# Engineering a nanobody against ribosomal protein L22

The target is L22, a protein of the bacterial 50S ribosomal subunit: MMSSKVMPRSKGLNLRCKPQMINRAAHRVRGMAVSDAILRLTSQNDKASRLLLKLLNEAIANAEHNLELPSASLFVSCINVGKGVAMKRFRPVMRGMAHKYKKRTTNVEIILGTGEANG

The starting binder is a nanobody of 112 residues: EVQLVESGGGLVQAGGSLRLSCVASGIDISYDMLAWYRQPPGNERDWVATIMHSITVYADSVKGRFTVSRDNAKNTLYLQMNSLEPEDTATYYCWDLDYEIWGQGTLVTVSS

The predicted pose of the binder on its target:
């Protein structure tokens, strides 16, 4: 049997936050120990940071309950950000036309690793 | 119907200790991310401490003096405050991220 590496993770589908905003928040915490990531995201207190905190909470729960990993050893290994379903919307414009635009959503996956951040 | 209620505040001398409680009703907070904030007189609300599962994180100004904990059987979040300084004077609020609700606050006054 080939060995496999199981990494704790969580997923959020079609989150009501633009991919750009999620990516910005994610960049600030990639590679951090989970305690440092919680500190950074808590201090930002914006919508993207709150969504990442909820996903981080779920990923930590998976690590502790399903994989029995100590949370003190966890770090943010990867945050994958992708496009979710886009919703078509209309807005009035001052130049006499209504413009169709899209309200974008975001799919996010947080994957945790074990060990120190250098490793 | 969902409520967080803080208690345990009061007047205490510098160097003293207090234990704040935040009791939740209408929700179960056992797995929520919970935090304490404080608002000093005339200032903005500042973050103090957060608990997420077994992980606790603290603002630099309170590290080593404050301890956050929870009792899931009582649906209660605690803040143990030791070695209190006059600068710790503030109204203390608990916050539940998952439901995005605040408590009403409890006033802590530290006198010299």
């Amino acid at each position: 049997m080939m060995s496999s590496k199981v990494m704790p993770r969580s997923k959020g589908l079609n989150l009501r936050c633009k991919p750009q905003m999620i990516n910005r928040a994610a960049h600030r915490v990639r590679g951090m120990a989970v305690s440092d990531a919680i500190l950074r995201l808590t201090s930002q207190n914006d919508k993207a940071s709150r969504l990442l905190l909820k996903l981080l909470n779920e990923a930590i729960a998976n690590a502790e309950h399903n994989l029995e990993l100590p949370s003190a050893s966890l770090f943010v290994s990867c945050i994958n950000v992708g496009k979710g379903v886009a919703m078509k919307r209309f807005r009035p414009v001052m130049r006499g036309m209504a413009h169709k635009y899209k309200k974008r959503t975001t799919n996010v996956e947080i994957i945790l690793g074990t060990g120190e951040a250098n490793g | 119907e969902v409520q967080l209620v803080e208690s345990g505040g009061g007047l205490v001398q510098a160097g003293g200790s207090l234990r704040l409680s935040c009791v939740a009703s209408g929700i179960d907070i056992s797995y929520d991310m919970l935090a304490w904030y404080r608002q000093p007189p005339g200032n903005e609300r500042d973050w103090v401490a957060t608990i997420m599962h077994s992980i606790t994180v603290y603002a630099d100004s309170v590290k080593g003096r404050f301890t956050v904990s929870r009792d899931n059987a009582k649906n209660t979040l605690y803040l143990q405050m030791n070695s209190l300084e006059p600068e710790d004077t503030a109204t203390y609020y608990c916050w539940d991220l998952d439901y995005e609700i605040w408590g009403q606050g409890t006033l802590v006054t530290v006198s010299s």

The site is largely helical. Binder Met52 and Ile55, in the CDR2 loop, cover a hydrophobic patch around target Ile38 and Ile60, while binder His53 and Ser54 hydrogen-bond nearby. CDR1 meets target Leu53 and Asn57, CDR3 faces the basic Arg50 and Lys54, and framework Trp47 rests on target Leu39 and Thr42.

Numbering is sequential along each chain and follows no antibody scheme. All structures and binding outcomes here are computed, not measured. Each variant is made from the working design, the best binder so far.

1. Computationally, the binder carrying p.Asp32His and p.Met52Val binds less favorably than the starting design. Binder Val52 keeps target Ile38 and Asn57 but loses Leu56 and Ile60, and binder His53 loses a hydrogen bond to the target Asn57 backbone. In CDR1, His32 gives up a marginal contact with Asn57.

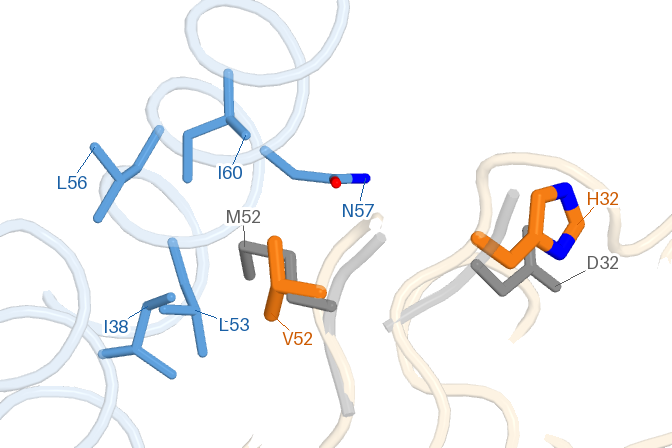
Changes p.Asp32His and p.Met52Val, with old side chains gray, new ones orange, and target Ile38, Leu53, Leu56, Asn57 and Ile60 blue. Here and below, any dashes link polar atoms that lie close in one sampled model; a bond that most other predictions lack is treated as absent in the text.

2. The prediction for p.Met52Val alone is poorer binding. The same contacts disappear at binder positions 52 and 53, suggesting that valine is too short to replace methionine's hydrophobic packing in this setting.

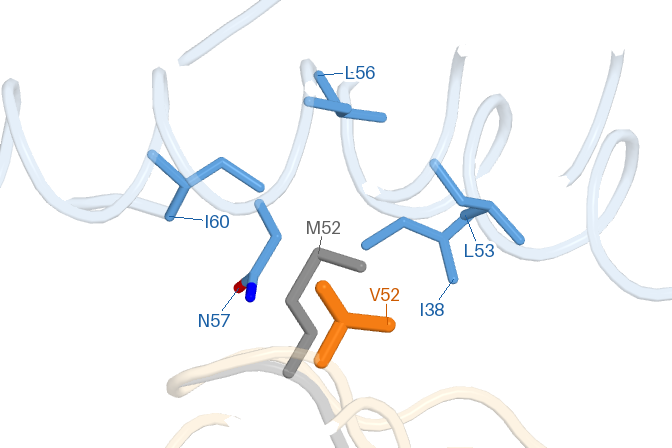
Change p.Met52Val with target Ile38, Leu56, Asn57 and Ile60.

3. Of the working design and the p.Asp32His variant, neither is predicted to bind better. Both side chains only graze target Asn57, so the lost charge appears to matter little. The starting design stays.

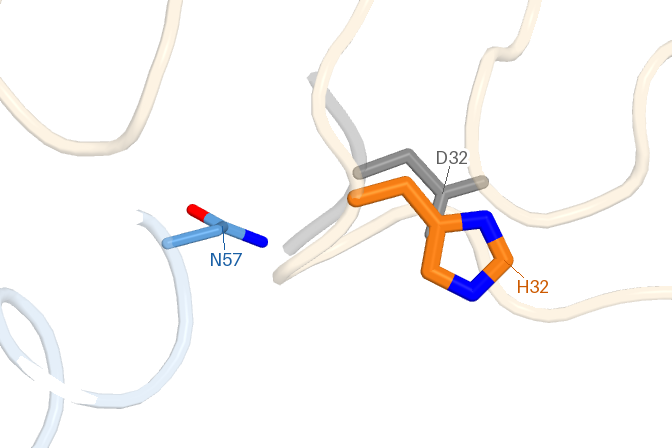
Change p.Asp32His with target Asn57.

4. When p.Met33Val and p.Met52Val are introduced together, predicted binding improves. CDR1 position 33 shifts from target Leu53 to Asn57. Binder Val52 sheds the same contacts as before, but binder His53 now hydrogen-bonds to target Glu64, and binder Val57 reaches target Ile38. Since p.Met52Val alone is unfavorable, the gain points to Val33, which may let the loops settle differently. Both changes are carried forward.

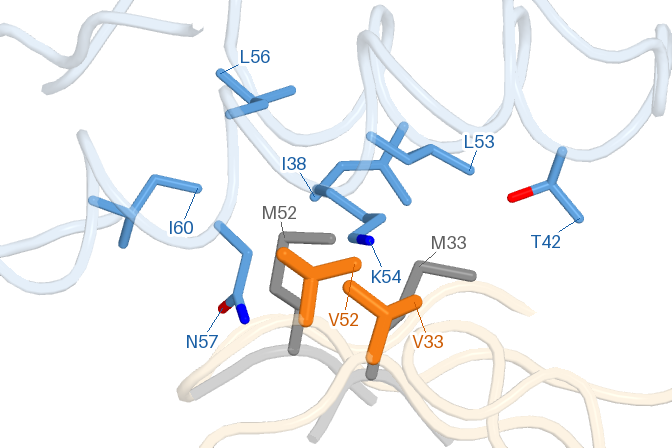
Changes p.Met33Val and p.Met52Val with target Ile38, Leu53, Asn57 and Ile60.

5. In the model, the binder carrying p.Val33Glu binds far less favorably than the working design. Binder Val33 lies against target Asn57, whereas the variant cannot be placed reliably. Burying a charge may be the cost, but there are no contacts to confirm it.

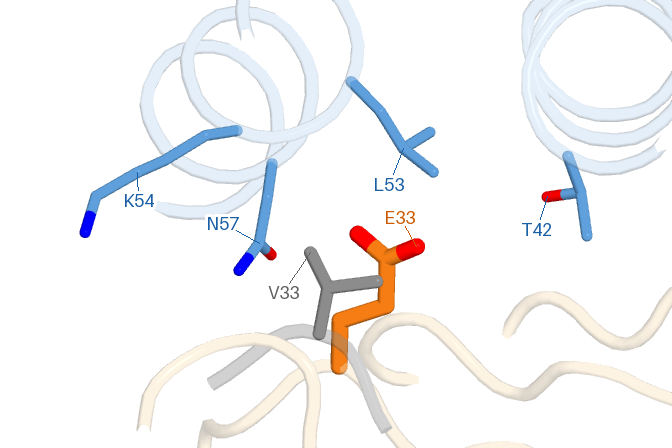
Change p.Val33Glu with target Thr42, Leu53, Lys54 and Asn57.

6. For p.Ile55Lys, the computed result is poorer binding. Binder Ile55 touches target Val34, Ser35, Ile38 and Ser71, while lysine packs only against Ile38 and hydrogen-bonds to Ser35. That bond apparently does not repay the lost nonpolar contact.

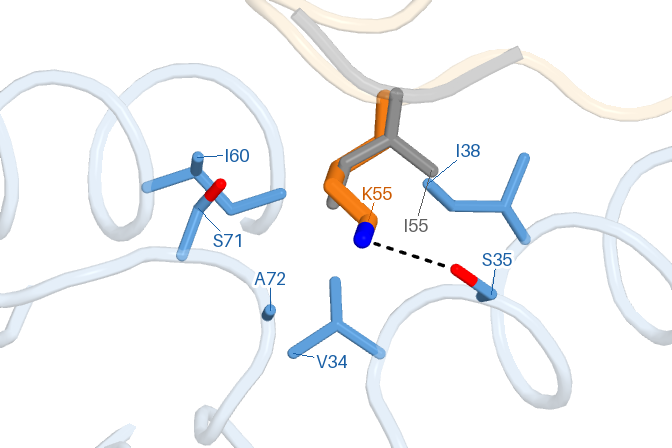
Change p.Ile55Lys with target Val34, Ser35, Ile38 and Ser71.

7. Between the working design and the variant with p.Ser54Arg and p.Tyr58Arg, the model finds no clearly better binder. CDR2 position 54 trades hydrogen bonds to target Glu64 and Ser71 for a salt bridge to Glu64, plausibly an even exchange. Binder position 58 only brushes target Leu39 either way. Neither change is kept.

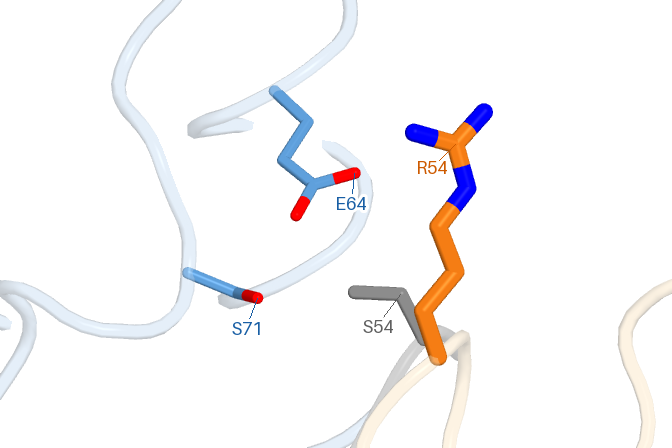
Change p.Ser54Arg with target Glu64 and Ser71.

8. When p.Ser54Leu and p.Ile55Met enter the working design, predicted binding is greatly weakened. Binder Met55 keeps isoleucine's partners, but the Leu54 side chain cannot hydrogen-bond to target Glu64 or Ser71, and binder Val57 leaves target Leu39. The missing bonds are a plausible cause, though neither change is tested alone.

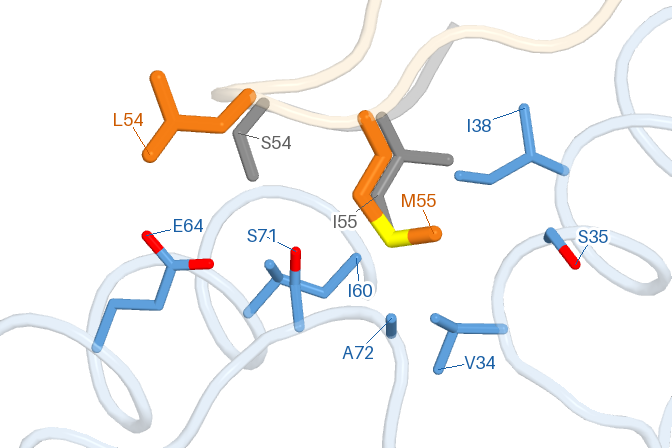
Changes p.Ser54Leu and p.Ile55Met with target Val34, Ile38, Glu64 and Ser71.

9. Computationally, the binder carrying p.Leu97Arg binds much less favorably than the working design. Leu97 of CDR3 nestles against target Arg50, Leu53 and Lys54, but arginine yields no dependable bound structure. Repulsion from the target's basic side chains is a reasonable inference.

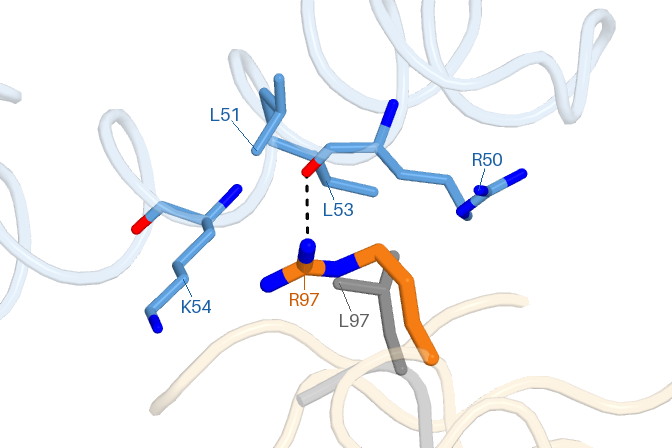
Change p.Leu97Arg with target Arg50, Leu53 and Lys54.

10. The prediction for p.Ile55Val is improved binding. The smaller residue keeps target Ser35 and Ile38, releases Val34 and Ser71, and gains Ile60. A compact branched side chain may fit the hydrophobic patch more easily in this setting. Val55 joins the working design.

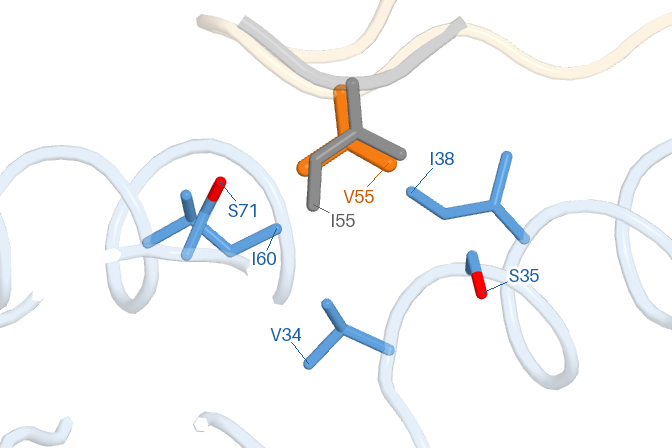
Change p.Ile55Val with target Val34, Ser35, Ile38, Ile60 and Ser71.

11. Of the working design and the variant with p.Asp32Tyr and p.Val55Leu, the better predicted binder is the working design, by far. Binder Leu55 exchanges target Ser35 and Ile60 for Val34 and Ser71, and binder Tyr32 finds no lasting partner. A new salt bridge from binder Glu100 to target Arg50 does not compensate. Leucine's shape may fit poorly, but tyrosine could also contribute.

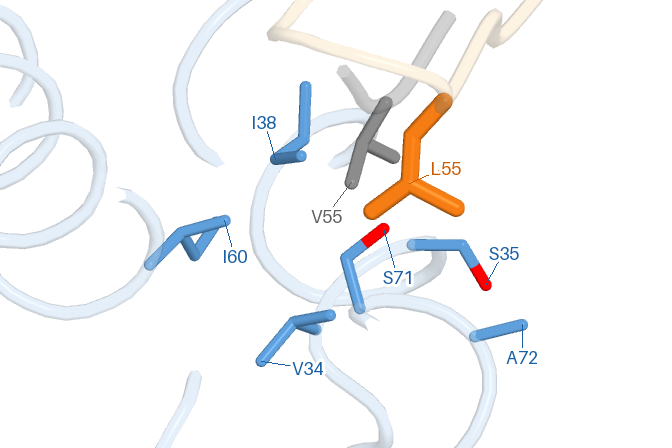
Change p.Val55Leu with target Val34, Ser35, Ile38, Ile60 and Ser71.

12. When p.Thr50Trp and p.His53Thr are introduced into CDR2, modelled binding weakens. Binder Trp50 presses on target Thr42 and Leu53, where threonine made little contact, but binder Thr53 lacks histidine's hydrogen bond to target Glu64. Binder Trp47, Val55 and Val57 also lose packing, perhaps displaced by the bulky ring.

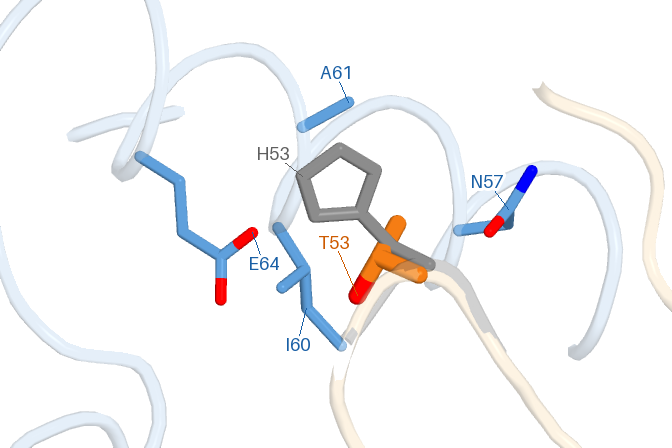
Change p.His53Thr with target Asn57, Ile60, Ala61 and Glu64.

13. In the model, the binder carrying p.Trp95Phe and p.Leu97Phe binds less favorably than the working design. In CDR3, Phe95 makes firmer contact with target Arg50, while Phe97 keeps target Arg50 and Leu53 but loses Lys54. Binder Thr50 gains a hydrogen bond to target Thr42. These mixed shifts do not clearly explain the decline.

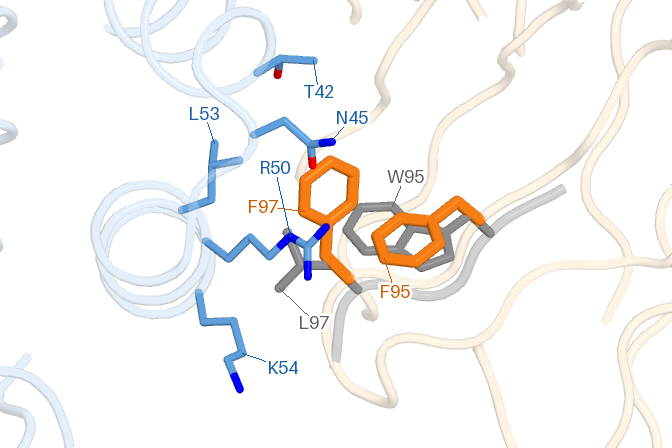
Changes p.Trp95Phe and p.Leu97Phe with target Arg50, Leu53 and Lys54.

14. For p.Val33Met with p.His53Gly, the computed result is much poorer binding. Glycine removes histidine's packing around target Ile60 and Ala61 and its bond to Glu64. Binder Met33 spreads onto target Leu53 and Lys54, while binder Leu97 loses both, along with Arg50. A gap at one position and crowding at the other may each contribute.

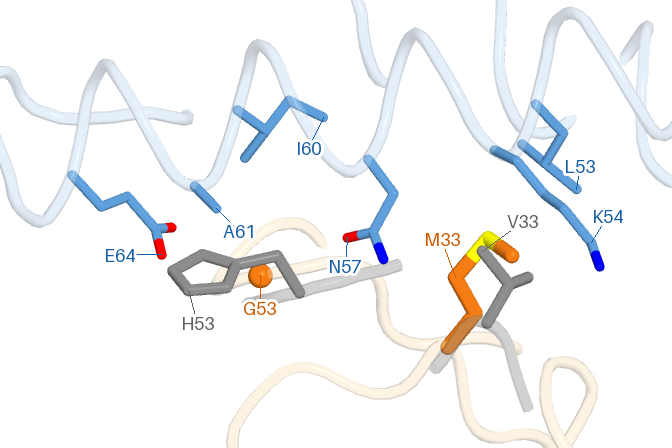
Changes p.Val33Met and p.His53Gly with target Leu53, Lys54, Asn57, Ile60 and Glu64.

15. Of the working design and the variant with p.His53Gln and p.Leu97Asn, the variant is predicted to bind better. Binder Gln53 gives up target Glu64, but its side chain hydrogen-bonds to Asn57 and His65 while still covering Ile60 and Ala61. Binder Asn97 leaves target Leu53 and Lys54 and bonds to the Arg50 backbone. Binder Trp47 and Thr50 also gain hydrogen bonds to target Thr42. The amides seem suited to these polar partners, although their contributions cannot be separated. Both are carried forward.

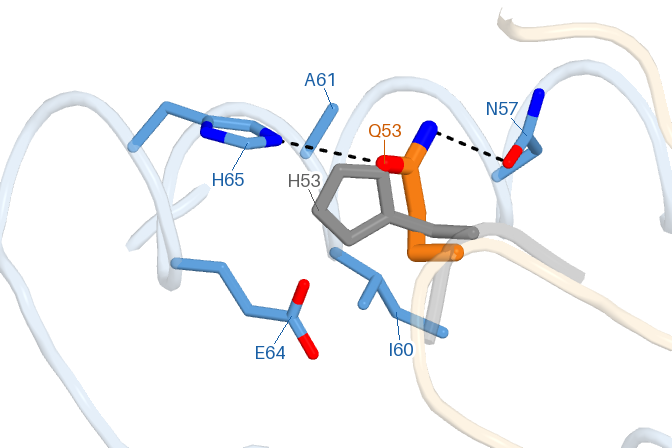
Change p.His53Gln with target Asn57, Ile60, Ala61, Glu64 and His65.

16. When p.Tyr31His and p.Val55Ile are introduced, predicted binding is essentially unchanged. CDR1 position 31 bonds to target Asn57 through its backbone, which either residue supplies. Binder Ile55 adds target Val34, Ile60 and Ser71, yet the pair brings no net benefit and is not kept.

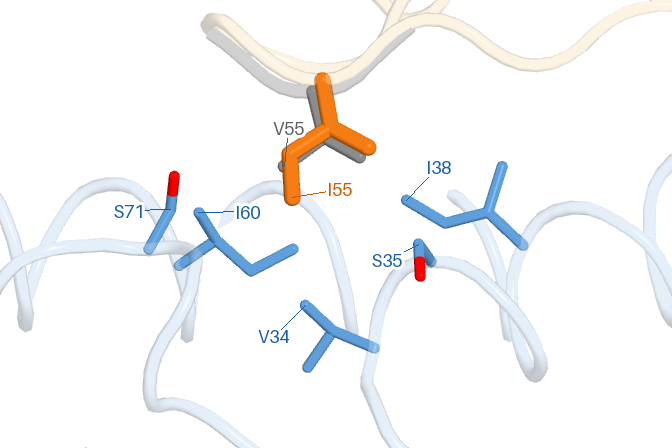
Change p.Val55Ile with target Val34, Ser35, Ile38, Ile60 and Ser71.

17. Computationally, the binder carrying p.Asp32Tyr and p.Asp98Arg binds less favorably than the working design. Binder position 32 stays peripheral, and CDR3 position 98 still touches target Lys54, now with a like charge. Repulsion may contribute, as may the loss of the hydrogen bonds from binder Trp47 and Thr50 to target Thr42.

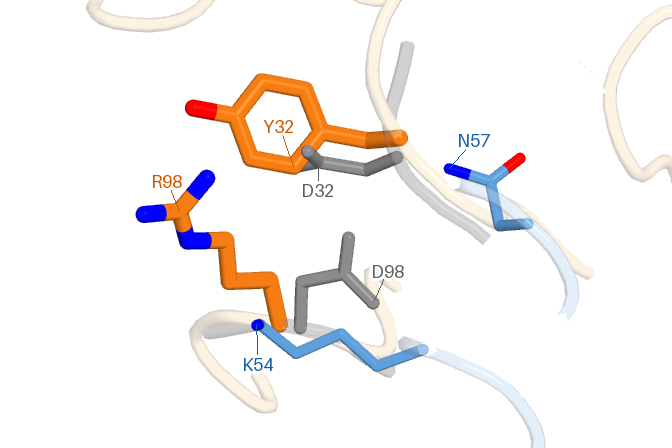
Changes p.Asp32Tyr and p.Asp98Arg with target Lys54 and Asn57.

18. The prediction for p.Asp32Arg with p.Val33Ile is much poorer binding. Binder Ile33 touches target Leu53 as well as Asn57, binder Arg32 has no stable partner, and the bonds to target Thr42 again disappear. Added bulk or charge in CDR1 may shift the binder, but neither change is isolated.

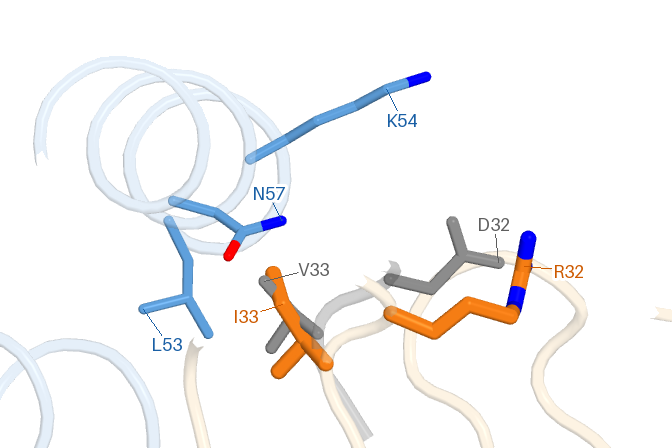
Changes p.Asp32Arg and p.Val33Ile with target Leu53, Lys54 and Asn57.

19. Between the working design and the p.Asn97Trp variant, the model strongly favors the working design. Tryptophan spans target Thr42, Arg50 and Leu53 but forfeits the bond to the Arg50 backbone. Binder Trp47 loses its bond to target Thr42, and binder Asp98 leaves target Lys54. The large ring apparently disrupts more than it adds.

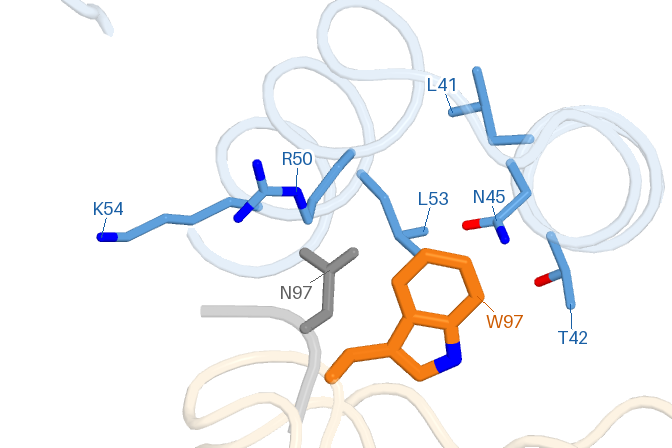
Change p.Asn97Trp with target Thr42, Arg50, Leu53 and Lys54.

The best design overall is variant 15, which carries p.Met33Val, p.Met52Val, p.His53Gln, p.Ile55Val and p.Leu97Asn and is predicted to bind far better than the starting nanobody.

Its sequence is: EVQLVESGGGLVQAGGSLRLSCVASGIDISYDVLAWYRQPPGNERDWVATIVQSVTVYADSVKGRFTVSRDNAKNTLYLQMNSLEPEDTATYYCWDNDYEIWGQGTLVTVSS

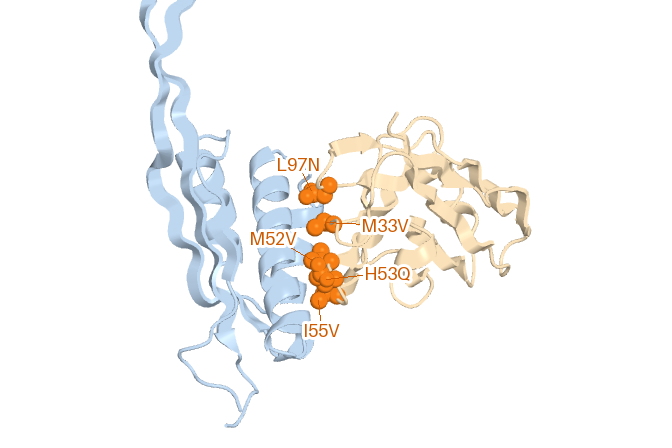
The final complex, with the target pale blue, the binder pale orange, and side chains that differ from the start as orange spheres.

Against L22, the predictions favor compact hydrophobic residues bordered by hydrogen bonds. In CDR2, Val52, Val55 and Val57 gather around target Ile38, although Val52 is favorable only as tested alongside Val33, which lies against target Asn57. Binder position 55 accepts valine or isoleucine. Position 53 appears to need a side chain that both packs and hydrogen-bonds, as glutamine does, and position 54 a polar partner for target Glu64. Binder Trp47 and Thr50 hold target Thr42, while in CDR3 the small, neutral Asn97 joins Trp95 and the acidic Asp98 and Glu100 in facing target Arg50 and Lys54.

The predictions disfavor glutamate at binder position 33, lysine at 55, and arginine or tryptophan at 97. Paired changes suggest, less firmly, avoiding tryptophan at 50, glycine at 53, leucine at 54 or 55, arginine at 98, and tyrosine or arginine at 32. On this surface, a side chain that touches more of the target does not necessarily improve predicted binding, especially when its neighbors lose their hydrogen bonds.